Interviewer: How does a binder grip a surface that mixes acidic side chains with a tryptophan and a few small hydrophobic groups? That is the problem on this YbjN domain-containing protein from Arthrobacter.

The target sequence: MTSAPEFRDQPSSDDIKAVLRHVFESQIPNYGDYNLVCAVPGGDDAETYYVVGYRWRPAELVFAPFDPETLAGTEAPTAVNSTNLSHTDEVNSGDYEVGTNTGRLFRFRVLSTALLPKNSDGGERRIIEQAGDLEDFSAFLDHFLTLA

The starting minibinder, 74 residues long: MTEEERRRREKLRREIEYRLGRFERAMKEYVEEGVLTEEEARRSFEKLKELMARKAERYLSNPDFQLEDPPPEQ

The predicted pose of the binder on its target:
Amino acid sequence: MTSAPEFRDQPSSDDIKAVLRHVFESQIPNYGDYNLVCAVPGGDDAETYYVVGYRWRPAELVFAPFDPETLAGTEAPTAVNSTNLSHTDEVNSGDYEVGTNTGRLFRFRVLSTALLPKNSDGGERRIIEQAGDLEDFSAFLDHFLTLA
Amino acid sequence: MTEEERRRREKLRREIEYRLGRFERAMKEYVEEGVLTEEEARRSFEKLKELMARKAERYLSNPDFQLEDPPPEQ
Repeated sequence: MTSAPEFRDQPSSDDIKAVLRHVFESQIPNYGDYNLVCAVPGGDDAETYYVVGYRWRPAELVFAPFDPETLAGTEAPTAVNSTNLSHTDEVNSGDYEVGTNTGRLFRFRVLSTALLPKNSDGGERRIIEQAGDLEDFSAFLDHFLTLA
Repeated sequence: MTEEERRRREKLRREIEYRLGRFERAMKEYVEEGVLTEEEARRSFEKLKELMARKAERYLSNPDFQLEDPPPEQ
């Protein structure tokens, strides 16, 4: 006989990051050092959360969608680099769109504090503190925007 | 020019200055680390300036375009 309901104490930001790193790495073999940030949905009409991997050379973004309640990956990740990047746009300040030549669109924001939606089990909303990572990511993204 | 328009222009100027400064610092570090060449960094910076000019035009022509406050300068 298993299982109490999955009721969580409030996990720390570092705990959540470790889970999300595992989600990313289990789907993307680590050939180099990807830095990771958590992206929240961009704008009012986006709903997807991503673990975003990036590296400066060769310049690349990897979008790994995940379910913000379970922290599980939901779809295969997509790598975007100079070979398949079709466009970028900053729809509002800090609210980005990246499109591929296959028609995929990634709409996202990366905030110093990412707030995950409330769990169905009623716990407090979990947060990810990433202010230290945000400076480097923001500079990288400005660089990446210049590649289109 | 209304006072609200003046505030929007000042907010835009501060955001652009912040982003260009942040980018320039990052380019310096990555050139020193050998991740980018000086030429690559220079080219990227010039393109970013062009992108920021287009953002400025979009912001000033569209009152509904939203800017975020820049973080305090350090």

Designer: It must pair charges while covering the nonpolar patches, here using two helices and their adjoining loops. All structures and binding changes we discuss are computed, with no measurement to confirm them. W56, R57 and residues numbered 89 or higher are the target's; the others we name are the binder's.

Interviewer: R19 forms salt bridges with target E90 and D142, and F65 rests on V91 and N92. Judge R19->H/F65->V: does binding drop?

Designer: Yes, predicted binding drops sharply, so the start remains the working design. No reliable pose emerges. Histidine probably cannot bridge both acids, and valine covers less surface, but their effects are not separated.

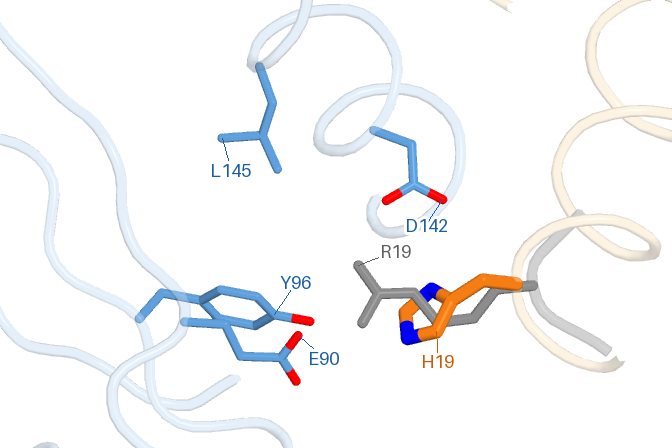
R19->H near target E90, D142 and L145, with the old side chain gray, the new one orange and target residues blue. These views use one predicted model apiece and draw its polar contacts as dashes; the text goes by what most predictions agree on, which may be fewer bonds.

Interviewer: Y30 lies against target W56 and hydrogen-bonds to it and D136, while E68 touches S93. Is binding preserved in Y30->E/E68->S?

Designer: Preserved and improved in the prediction, making this the working design. E30 still touches W56 without those hydrogen bonds, and S68 only grazes S93. The gain may be indirect: R22 now pairs with E135, and V35 meets W56.

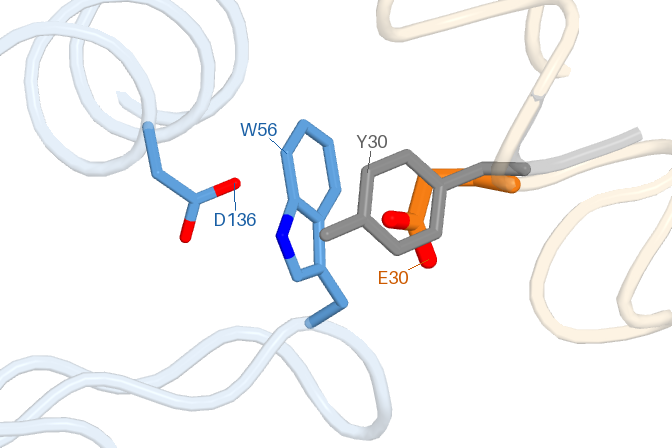
Y30->E beside target W56 and D136.

Interviewer: E30 touches W56, and L48, in the second helix, meets D142. Would E30->Y/L48->F make the binder better?

Designer: Probably not; it looks far worse. Y30 regains its hydrogen bonds and F48 adds T146, but the E15 bond to S93 and the E40 bridge to R57 disappear. The larger ring at 48 may disturb the fit.

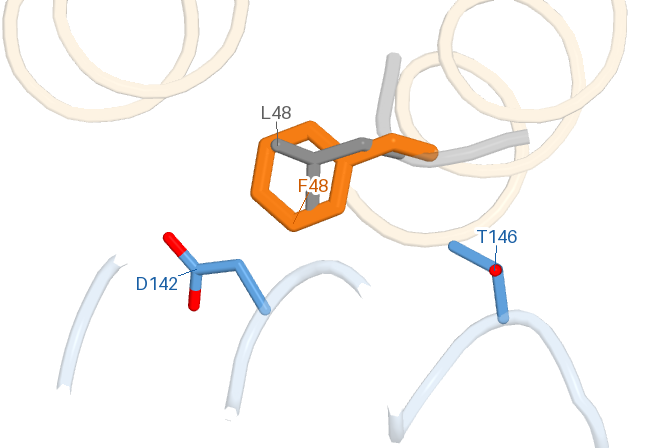
L48->F beside target D142 and T146.

Interviewer: In the binder's tail, Q66 makes backbone hydrogen bonds with N92 and S93, and L67 grazes S93. Is E30->Y/Q66->E/L67->I a better binder than the working design?

Designer: No, it is predicted to be much poorer. E66 keeps the backbone bonds, I67 settles against S93 and Y30 bonds again. R22 loses its bridge to E135, which may contribute.

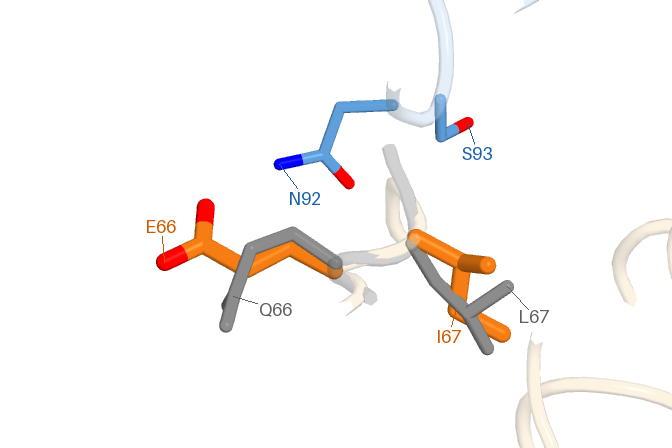
Q66->E/L67->I beside target N92 and S93.

Interviewer: F23 sits against D142 and H143, and L51 against L145 and T146. Judge F23->L/L51->I: does binding drop?

Designer: Yes, steeply in the model. L23 keeps only H143, while I51 keeps both partners. R22 gains A139 and A26 gains W56, so the contacts do not readily explain so large a loss.

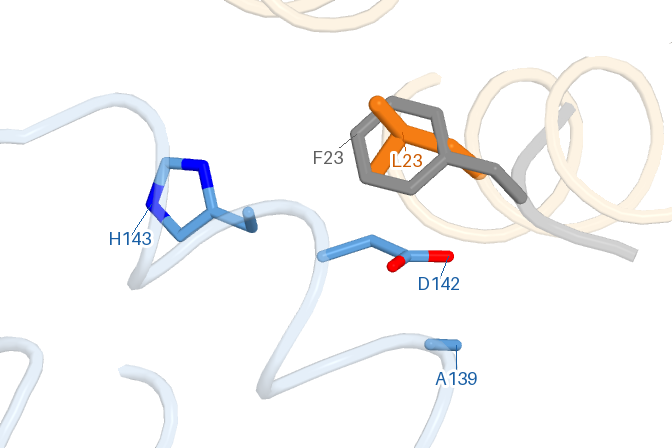
F23->L near target A139, D142 and H143.

Interviewer: L48 meets D142, and Q66 lies along N92 and S93. Is binding preserved in L48->F/Q66->E?

Designer: No, predicted binding is reduced. E66 retains its backbone bonds and F48 adds T146, but R57 loses its hydrogen bond with V35 and its bridge with E40, a plausible cost.

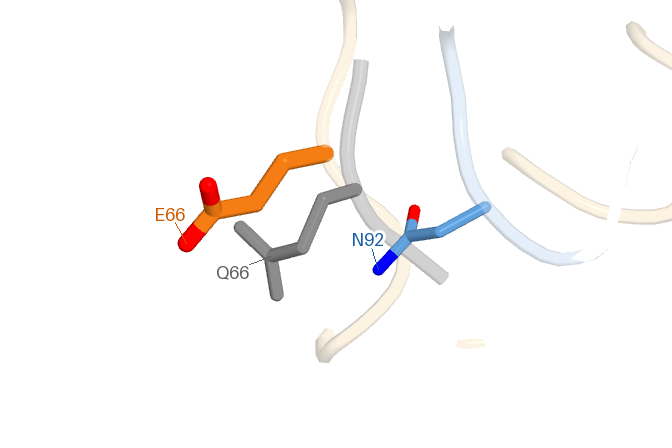
Q66->E beside target N92.

Interviewer: E40 pairs with R57, F65 covers V91 and N92, and P71 has no lasting target contact. Would E40->I/F65->Y/P71->R make the binder better?

Designer: Probably not; it looks far worse. Y65 keeps the same partners, while neither I40 nor R71 engages the target. Losing the acid that pairs with R57 is a likely cause, though not isolated.

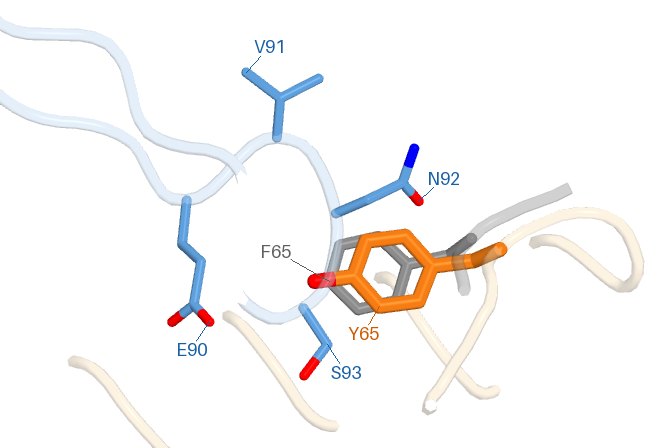
F65->Y near target V91 and N92.

Interviewer: E30 rests on W56, and L67 brushes S93. Does E30->Y/L67->I bind better than the working design?

Designer: No, it is computed to bind far more poorly. Y30 recovers its hydrogen bonds and I67 stays peripheral. R22 releases E135, and S44 and L51 both release T146, suggesting a looser hold on the target helix.

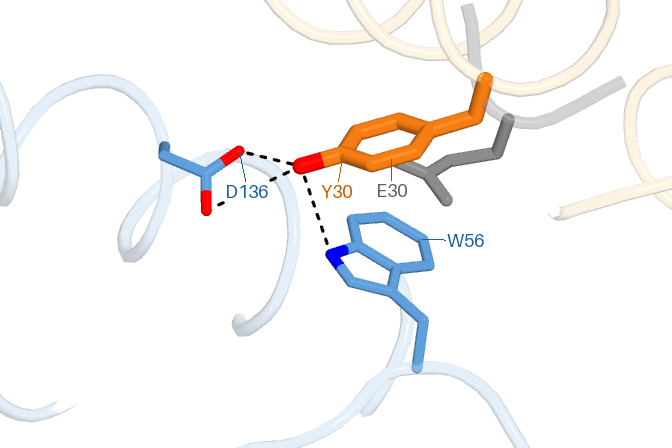
E30->Y beside target W56 and D136.

Interviewer: E15 hydrogen-bonds to S93 but sits near the like charge of E90, and L48 touches D142. Judge E15->Y/L48->F: does binding drop?

Designer: Yes, it is predicted to drop. Y15 finds no stable partner, and F48 adds T146. Y18 and R22 lose E135, F65 loses V91, and E30 approaches acidic D136, perhaps outweighing any relief from repulsion at E90.

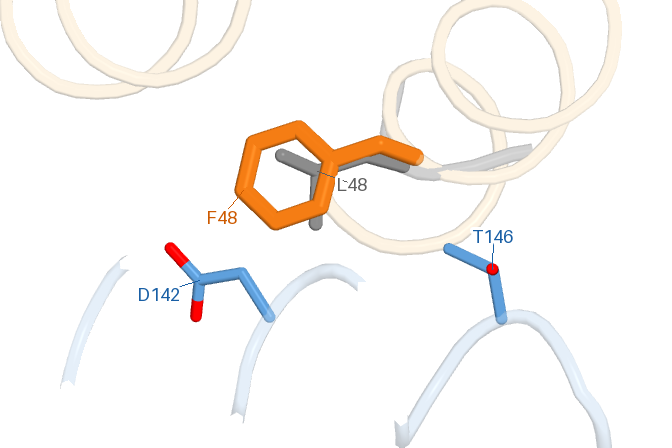
L48->F with target D142 and T146.

Interviewer: V35, between the helices, touches W56 as E30 does, and its backbone bonds to R57. Is binding preserved in E30->Y/V35->I?

Designer: No, modelled binding is greatly reduced. Y30 touches W56 and bonds to D136. I35 keeps the backbone bond but leaves W56, and R22 loses E135. The loop may accommodate extra bulk poorly.

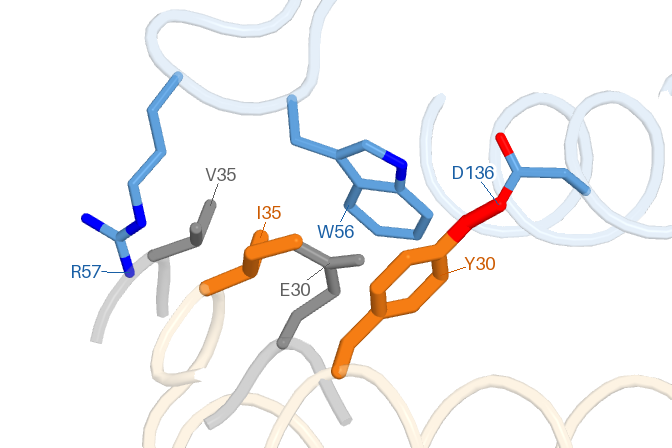
E30->Y/V35->I near target W56, R57 and D136.

Interviewer: V35 contacts W56 and R57, L48 meets D142, and L51 covers L145 and T146. Would V35->I/L48->F/L51->I make the binder better?

Designer: Probably not; it looks much worse. All three still touch their partners, but the binder shifts, losing the backbone bond to R57, the E15 bond to S93 and the F65 contact with V91. Shape seems to matter beyond hydrophobicity.

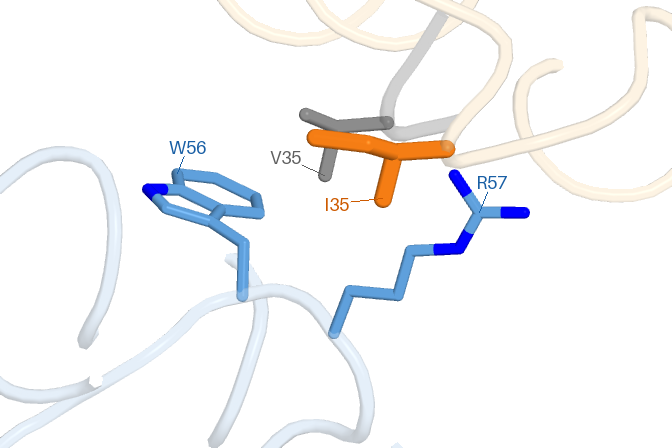
V35->I beside target W56 and R57.

Interviewer: M27 and L36 lie against W56, L36 also meets H143, and K55 pairs with E90 and bonds to S93. Is M27->H/L36->N/K55->N the better binder?

Designer: No, it is predicted to be far poorer, with no dependable placement on the target. Polar groups around the tryptophan and a lost positive charge could undermine both ends of the interface.

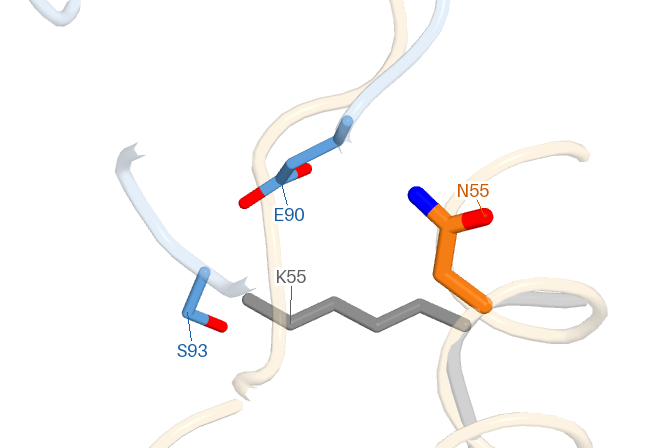
K55->N near target E90 and S93, with the variant laid onto the earlier design's pose.

Interviewer: E30 and V35 both touch W56, and V35 bonds to R57. Judge E30->Y/V35->E: does binding drop?

Designer: Yes, the predicted drop is large. Y30 bonds to W56, but E35 only skims R57, and R22 loses E135. An acid near arginine apparently does not replace valine's packing and backbone bond.

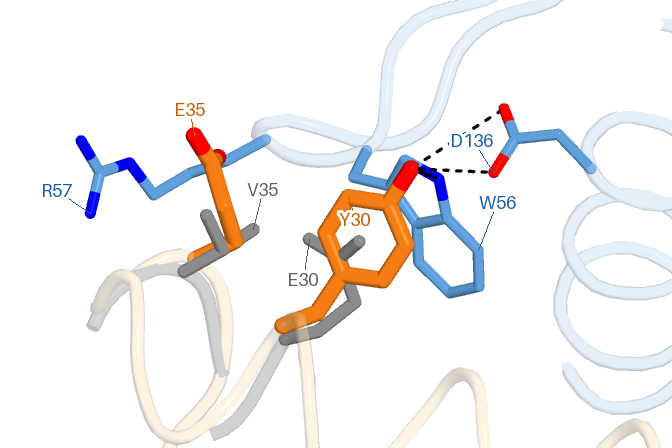
E30->Y/V35->E near target W56, R57 and D136.

Interviewer: E30 touches W56, L48 touches D142, and K55 engages E90 and S93. Is binding preserved in E30->L/L48->F/K55->Q?

Designer: No, it is expected to fall sharply. L30 keeps W56 and F48 adds T146, but neutral Q55 hardly reaches E90. E40 also loses R57, and V35 loses W56. The broken charge pairs probably contribute.

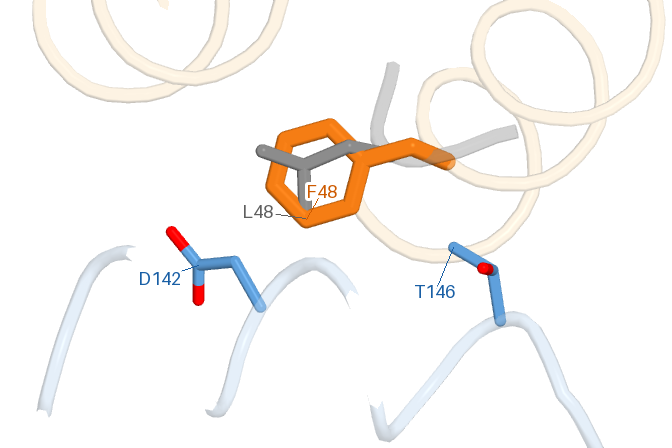
L48->F near target D142 and T146.

Interviewer: F23 contacts D142 and H143, E30 contacts W56, and L51 contacts L145 and T146. Would F23->L/E30->Y/L51->I make the binder better?

Designer: Probably, yes; predicted binding improves, and this becomes the working design. L23 rests on H143, I51 keeps its partners, and Y30 hydrogen-bonds to W56 and D136. R22 trades E135 for A139, and A26 meets W56 as V35 leaves it.

Only Y30 separates this from the unfavorable F23->L/L51->I variant, so tyrosine helps here despite appearing in several losses. Perhaps the reshaped packing lets its hydrogen bonds pay off. The bridge from R22 to E135 is evidently dispensable in this setting.

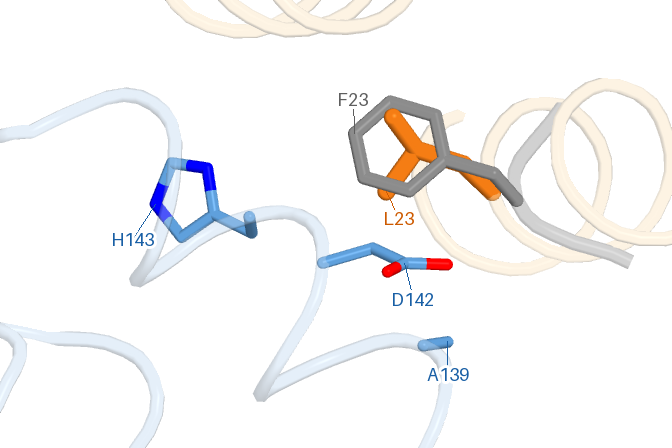
F23->L beside target A139, D142 and H143.

Interviewer: V35 now has just its backbone bond to R57, and S68 rests on S93. Is V35->I/S68->D a better binder than this working design?

Designer: No, it is modelled as poorer. I35 touches R57 without the bond, and D68 scarcely meets S93. Either weakened loop contact could be responsible.

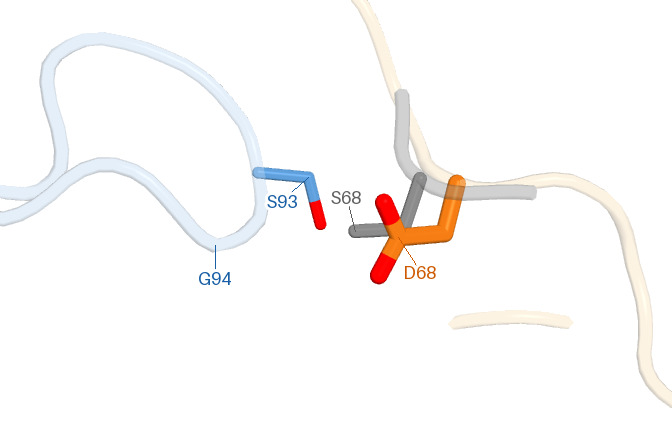
S68->D near target S93 and G94.

Interviewer: V35 bonds to R57, and L67 grazes S93. Judge V35->I/L67->I: does binding drop?

Designer: Yes, predicted binding drops. Both isoleucines make only glancing contact. K55 loses its bonds to E90 and S93, and R58 its bond to the E90 backbone, suggesting that loop edits can unsettle contacts elsewhere.

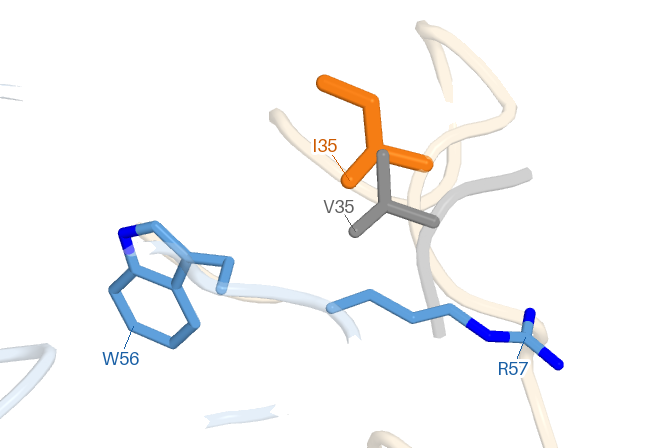
V35->I near target W56 and R57.

Interviewer: E15 bonds to S93 near E90, while E29 and E32 have no consistent target partners. Is binding preserved in E15->Y/E29->K/E32->A?

Designer: Yes, essentially preserved in the prediction, so the working design stays. Y15 and A32 are unengaged, and K29 brushes D136. New packing on D136, R57 and N92 may offset the loss of the Y18 bond to E135 and the R19 and K55 bridges to E90.

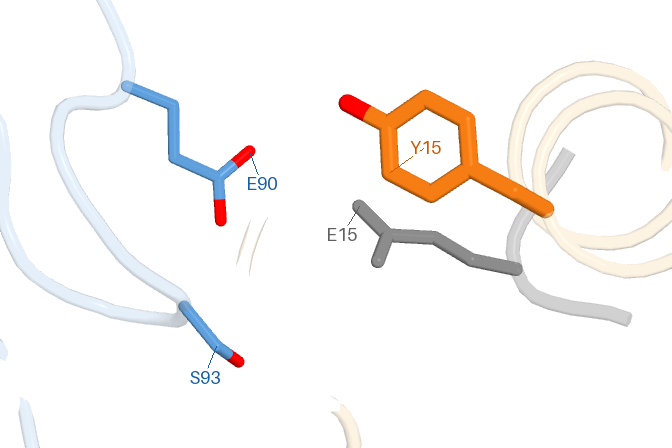
E15->Y near target E90 and S93.

Interviewer: L48 sits against D142, and D64 lightly touches N92. Would L48->F/D64->G make the binder better?

Designer: Probably not; it looks far worse. The binder shifts, neither new residue holds the target, and R22 loses A139, I51 loses L145 and K55 loses its bridge to E90. Phenylalanine's bulk or glycine's flexibility could be responsible.

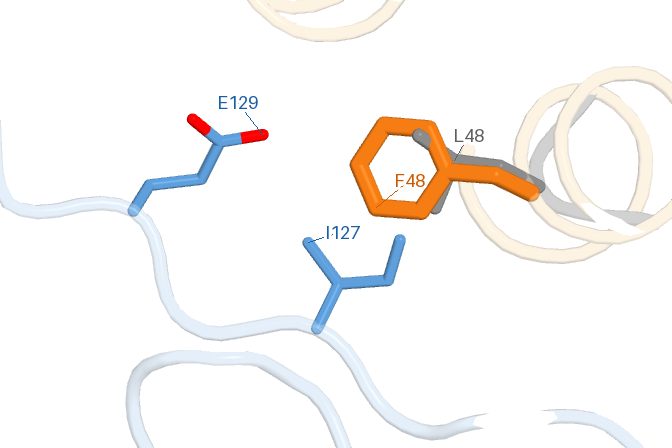
L48->F near target I127 and E129, with the old binder laid onto the new pose.

Interviewer: Which design is best overall?

Designer: The one carrying F23->L/L51->I/E68->S relative to the start, with tyrosine restored at 30. It is predicted to bind far better than the start, with a confidently modelled interface.

Its sequence: MTEEERRRREKLRREIEYRLGRLERAMKEYVEEGVLTEEEARRSFEKLKEIMARKAERYLSNPDFQLSDPPPEQ

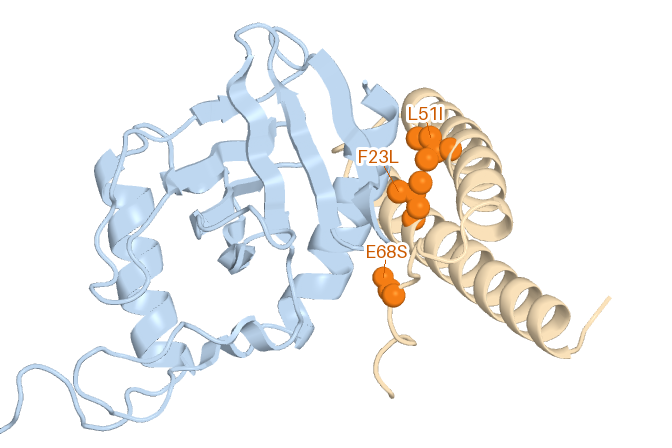
The final complex, with the target pale blue, the binder pale orange and side chains that differ from the start as orange spheres.

Interviewer: What does this target want from a binder?

Designer: The predictions favor long, positive side chains at binder positions 19, 22, 55 and 58, facing target D89, E90 and D142, and an acid at 40 for R57. They favor nonpolar A26, M27 and L36 around target W56, and Y30 bonding to W56 and D136 when L23 and I51 lie against the target helix. Y18 and S44 add hydrogen bonds to that helix, while F65, the Q66 backbone and a small S68 follow V91 through S93.

They disfavor phenylalanine at 48, isoleucine or glutamate in place of V35, isoleucine at 67, and giving up the charges at 19, 40 or 55. Those edits always came with others, so the warnings rest on combinations, and as position 30 shows, a side chain's predicted value can depend on the rest of the design.